# Minibinder variants against an Acinetobacter HEPN domain-containing protein

Target sequence: MLLERMEALEFLEFSKKLDTSNEADARSCISRAYYCAYHEVKNFVEEDLNIDIDKVKGGSHERVSKTLLSEKTQRLKGLGYKMLTFHSRRVMADYHLADECHQSDADEAITECEKILKILDECKSKN

Starting binder: NERLERRQARILRQMARVLAKFRRAVAAMLRAIDAVLAGEDEGDSEEIAAAQERRVRRSLRSVRRLLRRKMRLFRQAVRNWRKIQRVRRAQ

Here is the predicted structure of the unmutated complex.
Amino acid sequence: MLLERMEALEFLEFSKKLDTSNEADARSCISRAYYCAYHEVKNFVEEDLNIDIDKVKGGSHERVSKTLLSEKTQRLKGLGYKMLTFHSRRVMADYHLADECHQSDADEAITECEKILKILDECKSKN
Amino acid sequence: NERLERRQARILRQMARVLAKFRRAVAAMLRAIDAVLAGEDEGDSEEIAAAQERRVRRSLRSVRRLLRRKMRLFRQAVRNWRKIQRVRRAQ
């Protein structure tokens, strides 16, 4: 395993420091909060669930959520649905530059990332 | 020309309407997901859990449809904007 230079949680901390009254900062906040959640969930699926997502068809984002949606427990399915929704919000923030992006959108992204991280901690702490 | 400008304004208005619908669809989906998670914590029956998941999947289809429509409108806006710019430079 290669030594990573950065923890994904640093993306969330960066998001929290941005001045989200500025639209570029708000969009960046959403994007970085998403990638914090993405990397943490991907690691959970690969390391804690021991699932090889490289065998799942689709783009990297889709593979993670598809894997979770295939699980039987509602908690893992819920996590998958959260990831699909969050990915949609990130797409809007990164690509839809003609749209308004509000500070509240950035605030919601941070909250959702924190909810996802809490779900992951709960899953890891259960036997 | 004026026709291209009016079309641009129309596309942008359609994008704003779709964005508002997208925000509402995401909010509804997040509420449905949170209900699924709360039901698991409360030990809801398999029938209740299945109904909650069907609601989430309906919301997901709506979110995906709105995102796709947003992307199509955005591409239309970019193409029409490029036509406007070409006309302006030719003058």

None of these binders has been made or tested; all structures and binding effects are predictions.

## Step 1. R to Y at position 57

For R to Y at position 57, predicted binding to the target is lower. In the starting design, R57 on the binder's second helix lies against the target's Y81 and hydrogen bonds to it. The variant cannot be placed reliably, so its contacts are unknown, but a rigid ring may fit beside Y81 less well than a flexible, positively charged chain. The starting design remains the current lead.

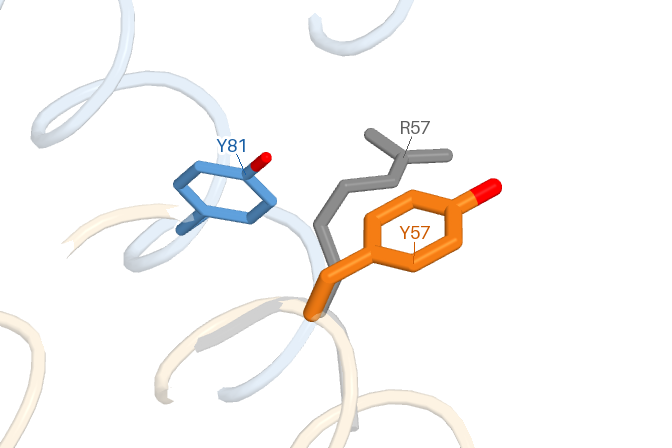
R to Y at position 57 beside target Y81, with the old side chain in gray, the new one in orange and the target in blue. In every panel, a dashed line is a polar contact in that particular model; the text counts only contacts that most of the models share.

## Step 2. E to K at position 53

With E to K at position 53, modelled engagement of the target wanes sharply. E53, on the second helix, forms a salt bridge with target K77 and a hydrogen bond with Y81. No dependable pose emerges for the variant, but reversing the charge probably turns attraction to K77 into repulsion. The change is dropped.

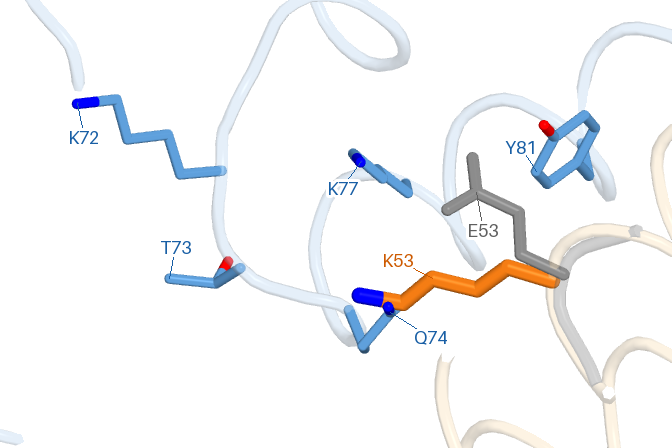
E to K at position 53, laid onto the earlier design's pose, near target Q74, K77 and Y81.

## Step 3. F to P at position 74

Relative to the current lead, F to P at position 74 seems to leave predicted complex formation unaffected. The binder's F74, on the second helix, only grazes target Y95, L97 and A98, and proline makes no consistent contact. Proline usually disturbs a helix, so its tolerance here may reflect a position at the edge of the interface. F74 stays.

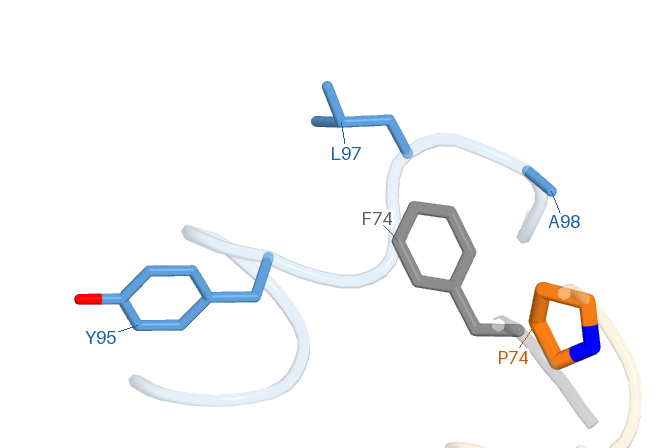
F to P at position 74, with target Y95, L97 and A98.

## Step 4. V to R at position 36

Changing V to R at position 36 is expected to make binding much weaker. V36, on the binder's first helix, rests against target Q74. The variant's placement is too uncertain to show new contacts, though a long, charged side chain is plausibly hard to accommodate where a small nonpolar one sat. The current lead is unchanged.

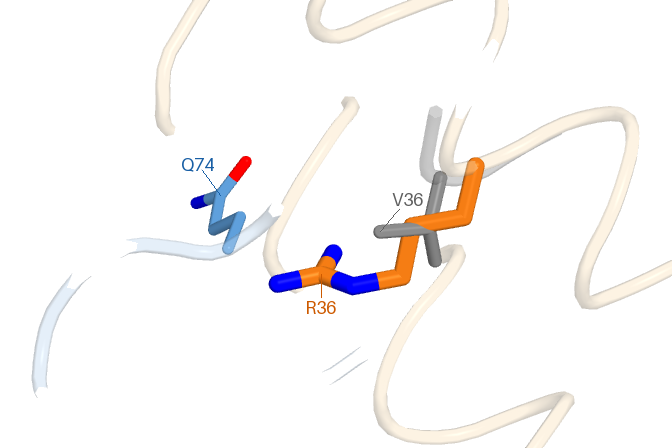
V to R at position 36, beside target Q74.

## Step 5. I to Y at position 33

For I to Y at position 33, computed binding is lower. I33, on the first helix, fits against target G78, Y81 and K82. Glycine has no side chain and leaves a shallow hollow on a helix, which may suit isoleucine better than a large aromatic ring. The variant has no reliable pose to confirm this, and I33 is kept.

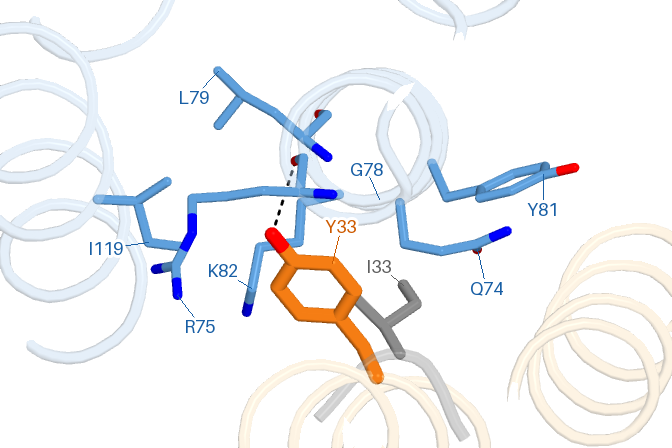
I to Y at position 33, among target residues including G78, Y81 and K82.

## Step 6. V to L at position 36

With V to L at position 36, predicted engagement of the target intensifies greatly. Leucine keeps the contact with target Q74 and also reaches Y81, while its backbone hydrogen bonds to Q74. Nearby, binder L37 now touches target G78, and binder E40 gains a hydrogen bond to the Q74 backbone but loses its salt bridge with target R75. The longer nonpolar side chain probably fills space that valine leaves open. This variant becomes the current lead.

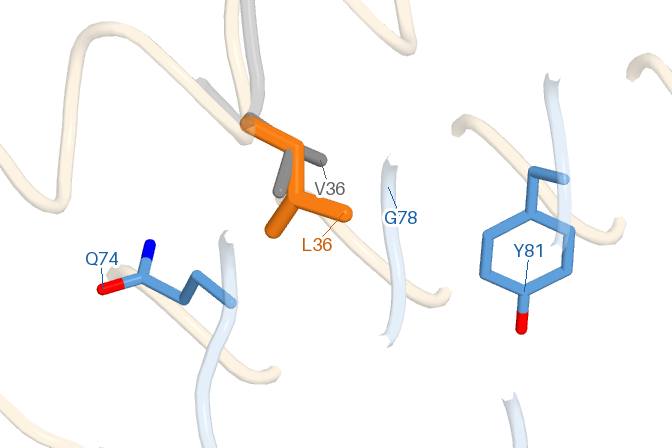
V to L at position 36, with target Q74, G78 and Y81.

## Step 7. R to K at position 57

Against the current lead, R to K at position 57 appears to leave modelled complex formation unaffected. Lysine gives up arginine's hydrogen bond to target Y81 and only brushes the ring. That bond therefore looks dispensable, which suggests that tyrosine's cost in step 1 comes from its shape or the loss of positive charge. R57 stays.

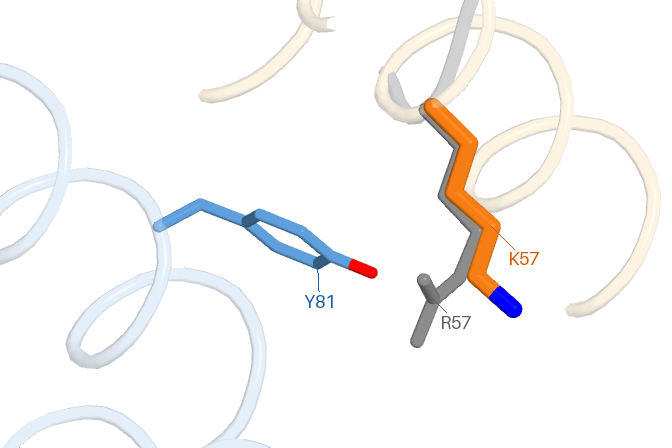
R to K at position 57, beside target Y81.

## Step 8. L to I at position 37

Changing L to I at position 37 is predicted to make binding much tighter. On the first helix, leucine contacts target R75 and G78, and isoleucine adds K82. Binder E40 regains its salt bridge with R75, and both its backbone and binder D44 form hydrogen bonds to target Q74. Leucine and isoleucine are the same size, so branching nearer the backbone may seat this stretch of helix better. The change joins L36 in the current lead.

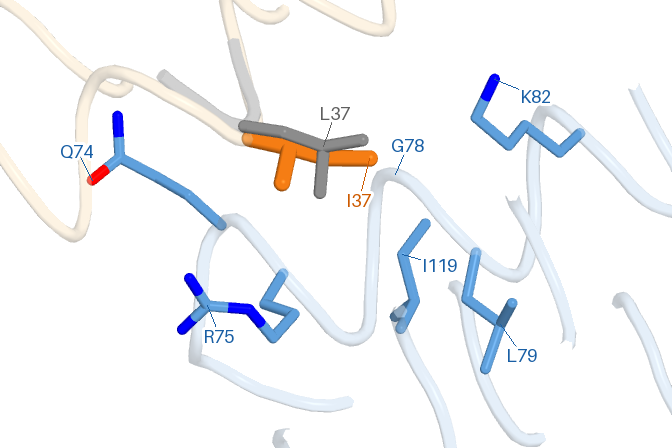
L to I at position 37, among target residues including R75, G78 and K82.

## Step 9. R to K at position 23

For R to K at position 23, predicted binding is steady. R23, on the first helix, hydrogen bonds to the backbone of target E100, leans on H102 and forms a salt bridge with D105. Lysine retains only the salt bridge, which suggests that a positive charge is enough here. The current lead keeps R23.

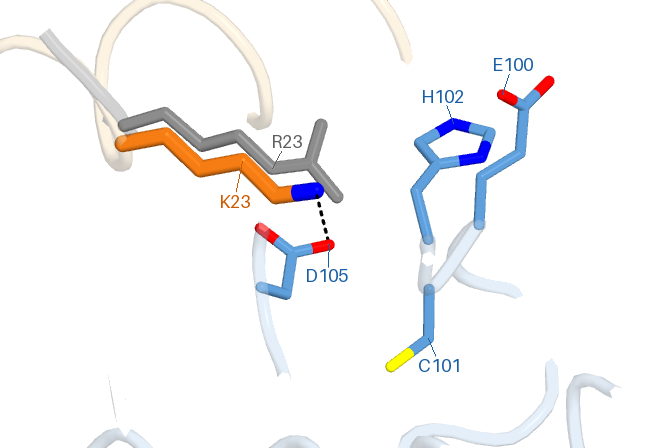
R to K at position 23, near target E100, H102 and D105.

## Step 10. K to F at position 70

With K to F at position 70, computed engagement of the target persists about unchanged. K70, on the second helix, makes a hydrogen bond to target H96 and a salt bridge with D99. Phenylalanine instead settles against target M92 and Y95, so nonpolar contact may make up for the lost polar bonds. The change is not carried forward.

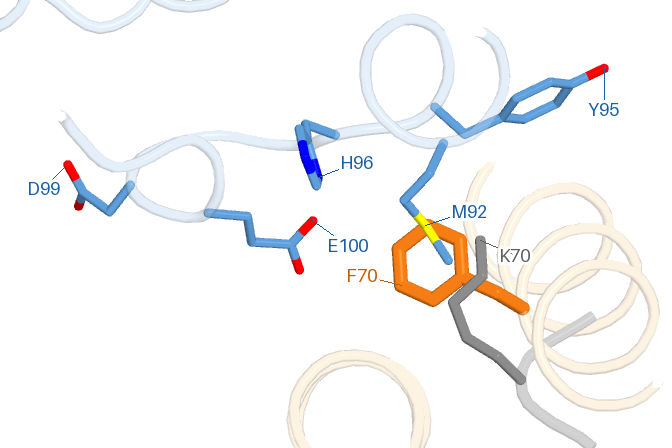
K to F at position 70, near target M92, Y95, H96 and D99.

## Step 11. V to I at position 26

Relative to the current lead, V to I at position 26 seems to make no difference to predicted complex formation. V26, on the first helix, touches target R89, and isoleucine extends to T85 as well. There appears to be room for the extra carbon but little reward for it. V26 stays.

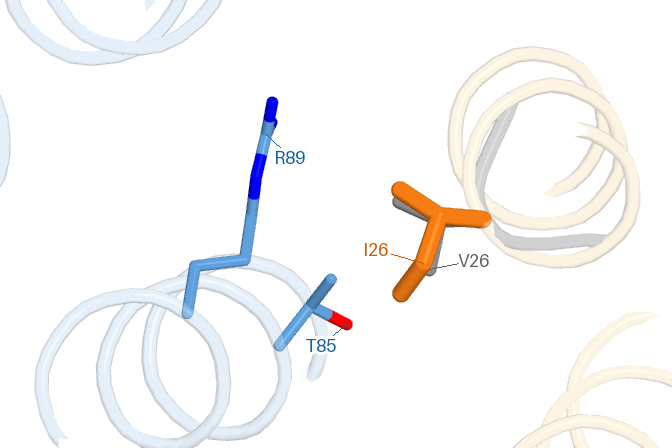
V to I at position 26, with target T85 and R89.

## Step 12. I to W at position 33

Changing I to W at position 33 is expected to make binding far weaker. Tryptophan hydrogen bonds to the backbone of target G78 and reaches I119, but lacks isoleucine's contact with Y81. The salt bridge from binder D34 to target K82 also goes, as does the hydrogen bond from binder L36's backbone to target Q74. As with tyrosine, the likely problem is a ring too bulky to let the helices sit closely. The change is dropped.

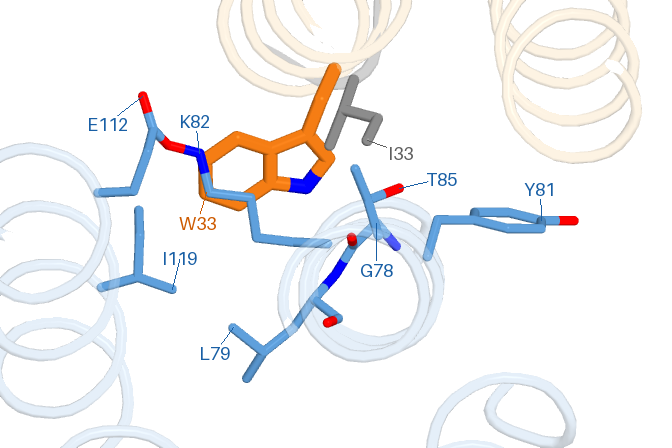
I to W at position 33, among target residues including G78, Y81, K82 and I119.

## Step 13. A to L at position 49

For A to L at position 49, modelled binding is lower. Both side chains touch target Q74 from the second helix. With leucine there, however, binder L36 loses its backbone hydrogen bond to Q74 and its contact with target Y81. The larger residue may crowd an area that is already well filled, and A49 is kept.

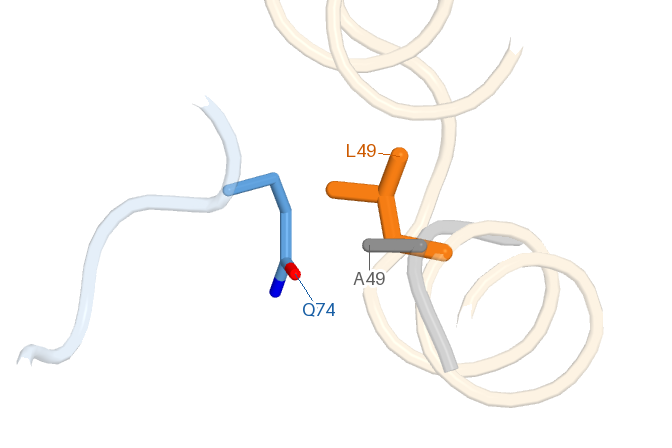
A to L at position 49, beside target Q74.

## Step 14. L to F at position 36

With L to F at position 36, predicted engagement of the target holds about level. Phenylalanine preserves the packing and backbone hydrogen bond with target Q74, and trades Y81 for K77 and G78. The position seems to accept either nonpolar side chain larger than valine, in contrast to charged arginine. L36 stays.

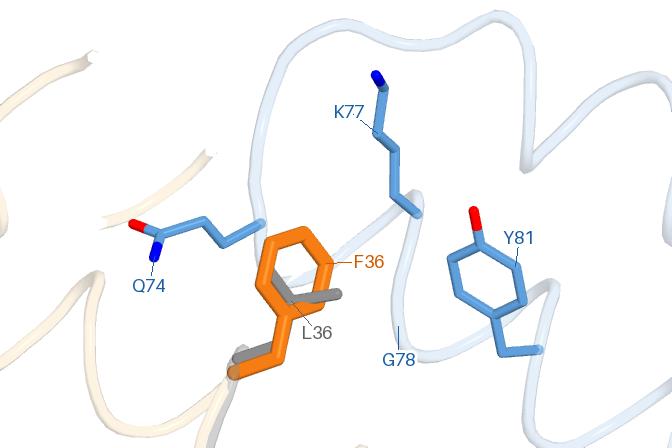
L to F at position 36, with target Q74, K77, G78 and Y81.

## Step 15. M to T at position 29

Relative to the current lead, M to T at position 29 is predicted to favor complex formation. M29, on the first helix, lies against target Y81, whereas threonine only skims T85. The binder shifts, bringing its M15 onto target L97 and its L19 from target D99 onto M92 and H96. Threonine's own contacts do not explain the gain, though the smaller side chain may permit a better overall fit. This variant becomes the current lead.

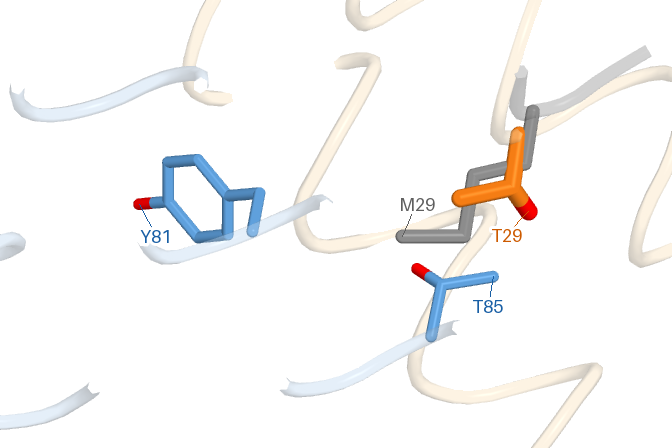
M to T at position 29, with target Y81 and T85.

## Step 16. E to N at position 40

Changing E to N at position 40 is expected to make binding weaker. E40, on the first helix, hydrogen bonds to the backbones of target Q74 and R75 and forms a salt bridge with R75. Asparagine still touches Q74 and bonds to its backbone but loses R75 entirely, probably because it is shorter and uncharged. E40 is kept.

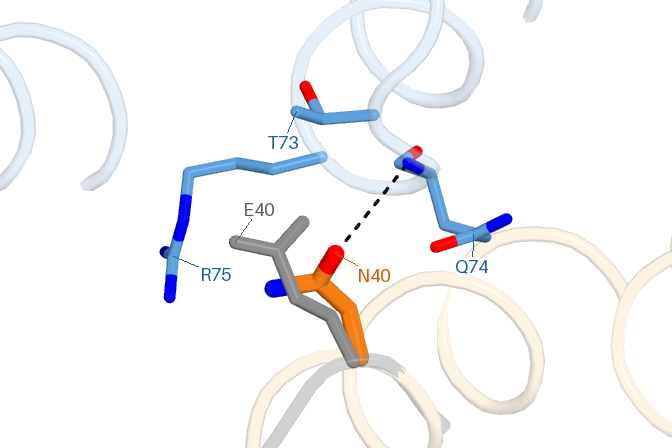
E to N at position 40, with target T73, Q74 and R75.

## The best design

The best design is the variant from step 15, which carries V to L at position 36, L to I at position 37 and M to T at position 29. It is predicted to bind far better than the starting design, and its interface is modelled with confidence.

Final sequence: NERLERRQARILRQMARVLAKFRRAVAATLRAIDALIAGEDEGDSEEIAAAQERRVRRSLRSVRRLLRRKMRLFRQAVRNWRKIQRVRRAQ

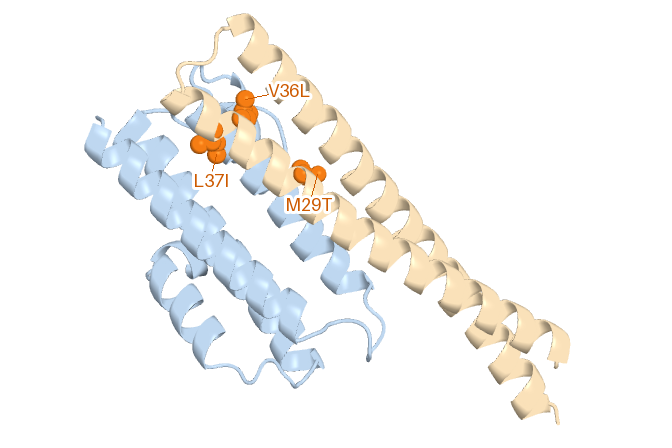
The whole final complex, with the target in pale blue, the binder in pale orange and the side chains that differ from the start as orange spheres.

## What this target wants from a binder

The predictions favor closely fitted nonpolar side chains against the target helix from Q74 to K82: isoleucine at binder positions 33 and 37, and leucine or phenylalanine at 36. Around this patch they favor glutamate at 40 and 53, paired with target R75 and K77. Smaller residues do better at two nearby binder positions, with threonine preferred to methionine at 29 and alanine to leucine at 49.

Other binder positions look more forgiving. Arginine and lysine fare alike at 23 and 57, as do valine and isoleucine at 26, lysine and phenylalanine at 70, and phenylalanine and proline at 74.

The predictions argue most strongly against lysine at 53, arginine at 36 and tryptophan at 33. They also disfavor tyrosine at 33 or 57 and the shorter, neutral asparagine at 40.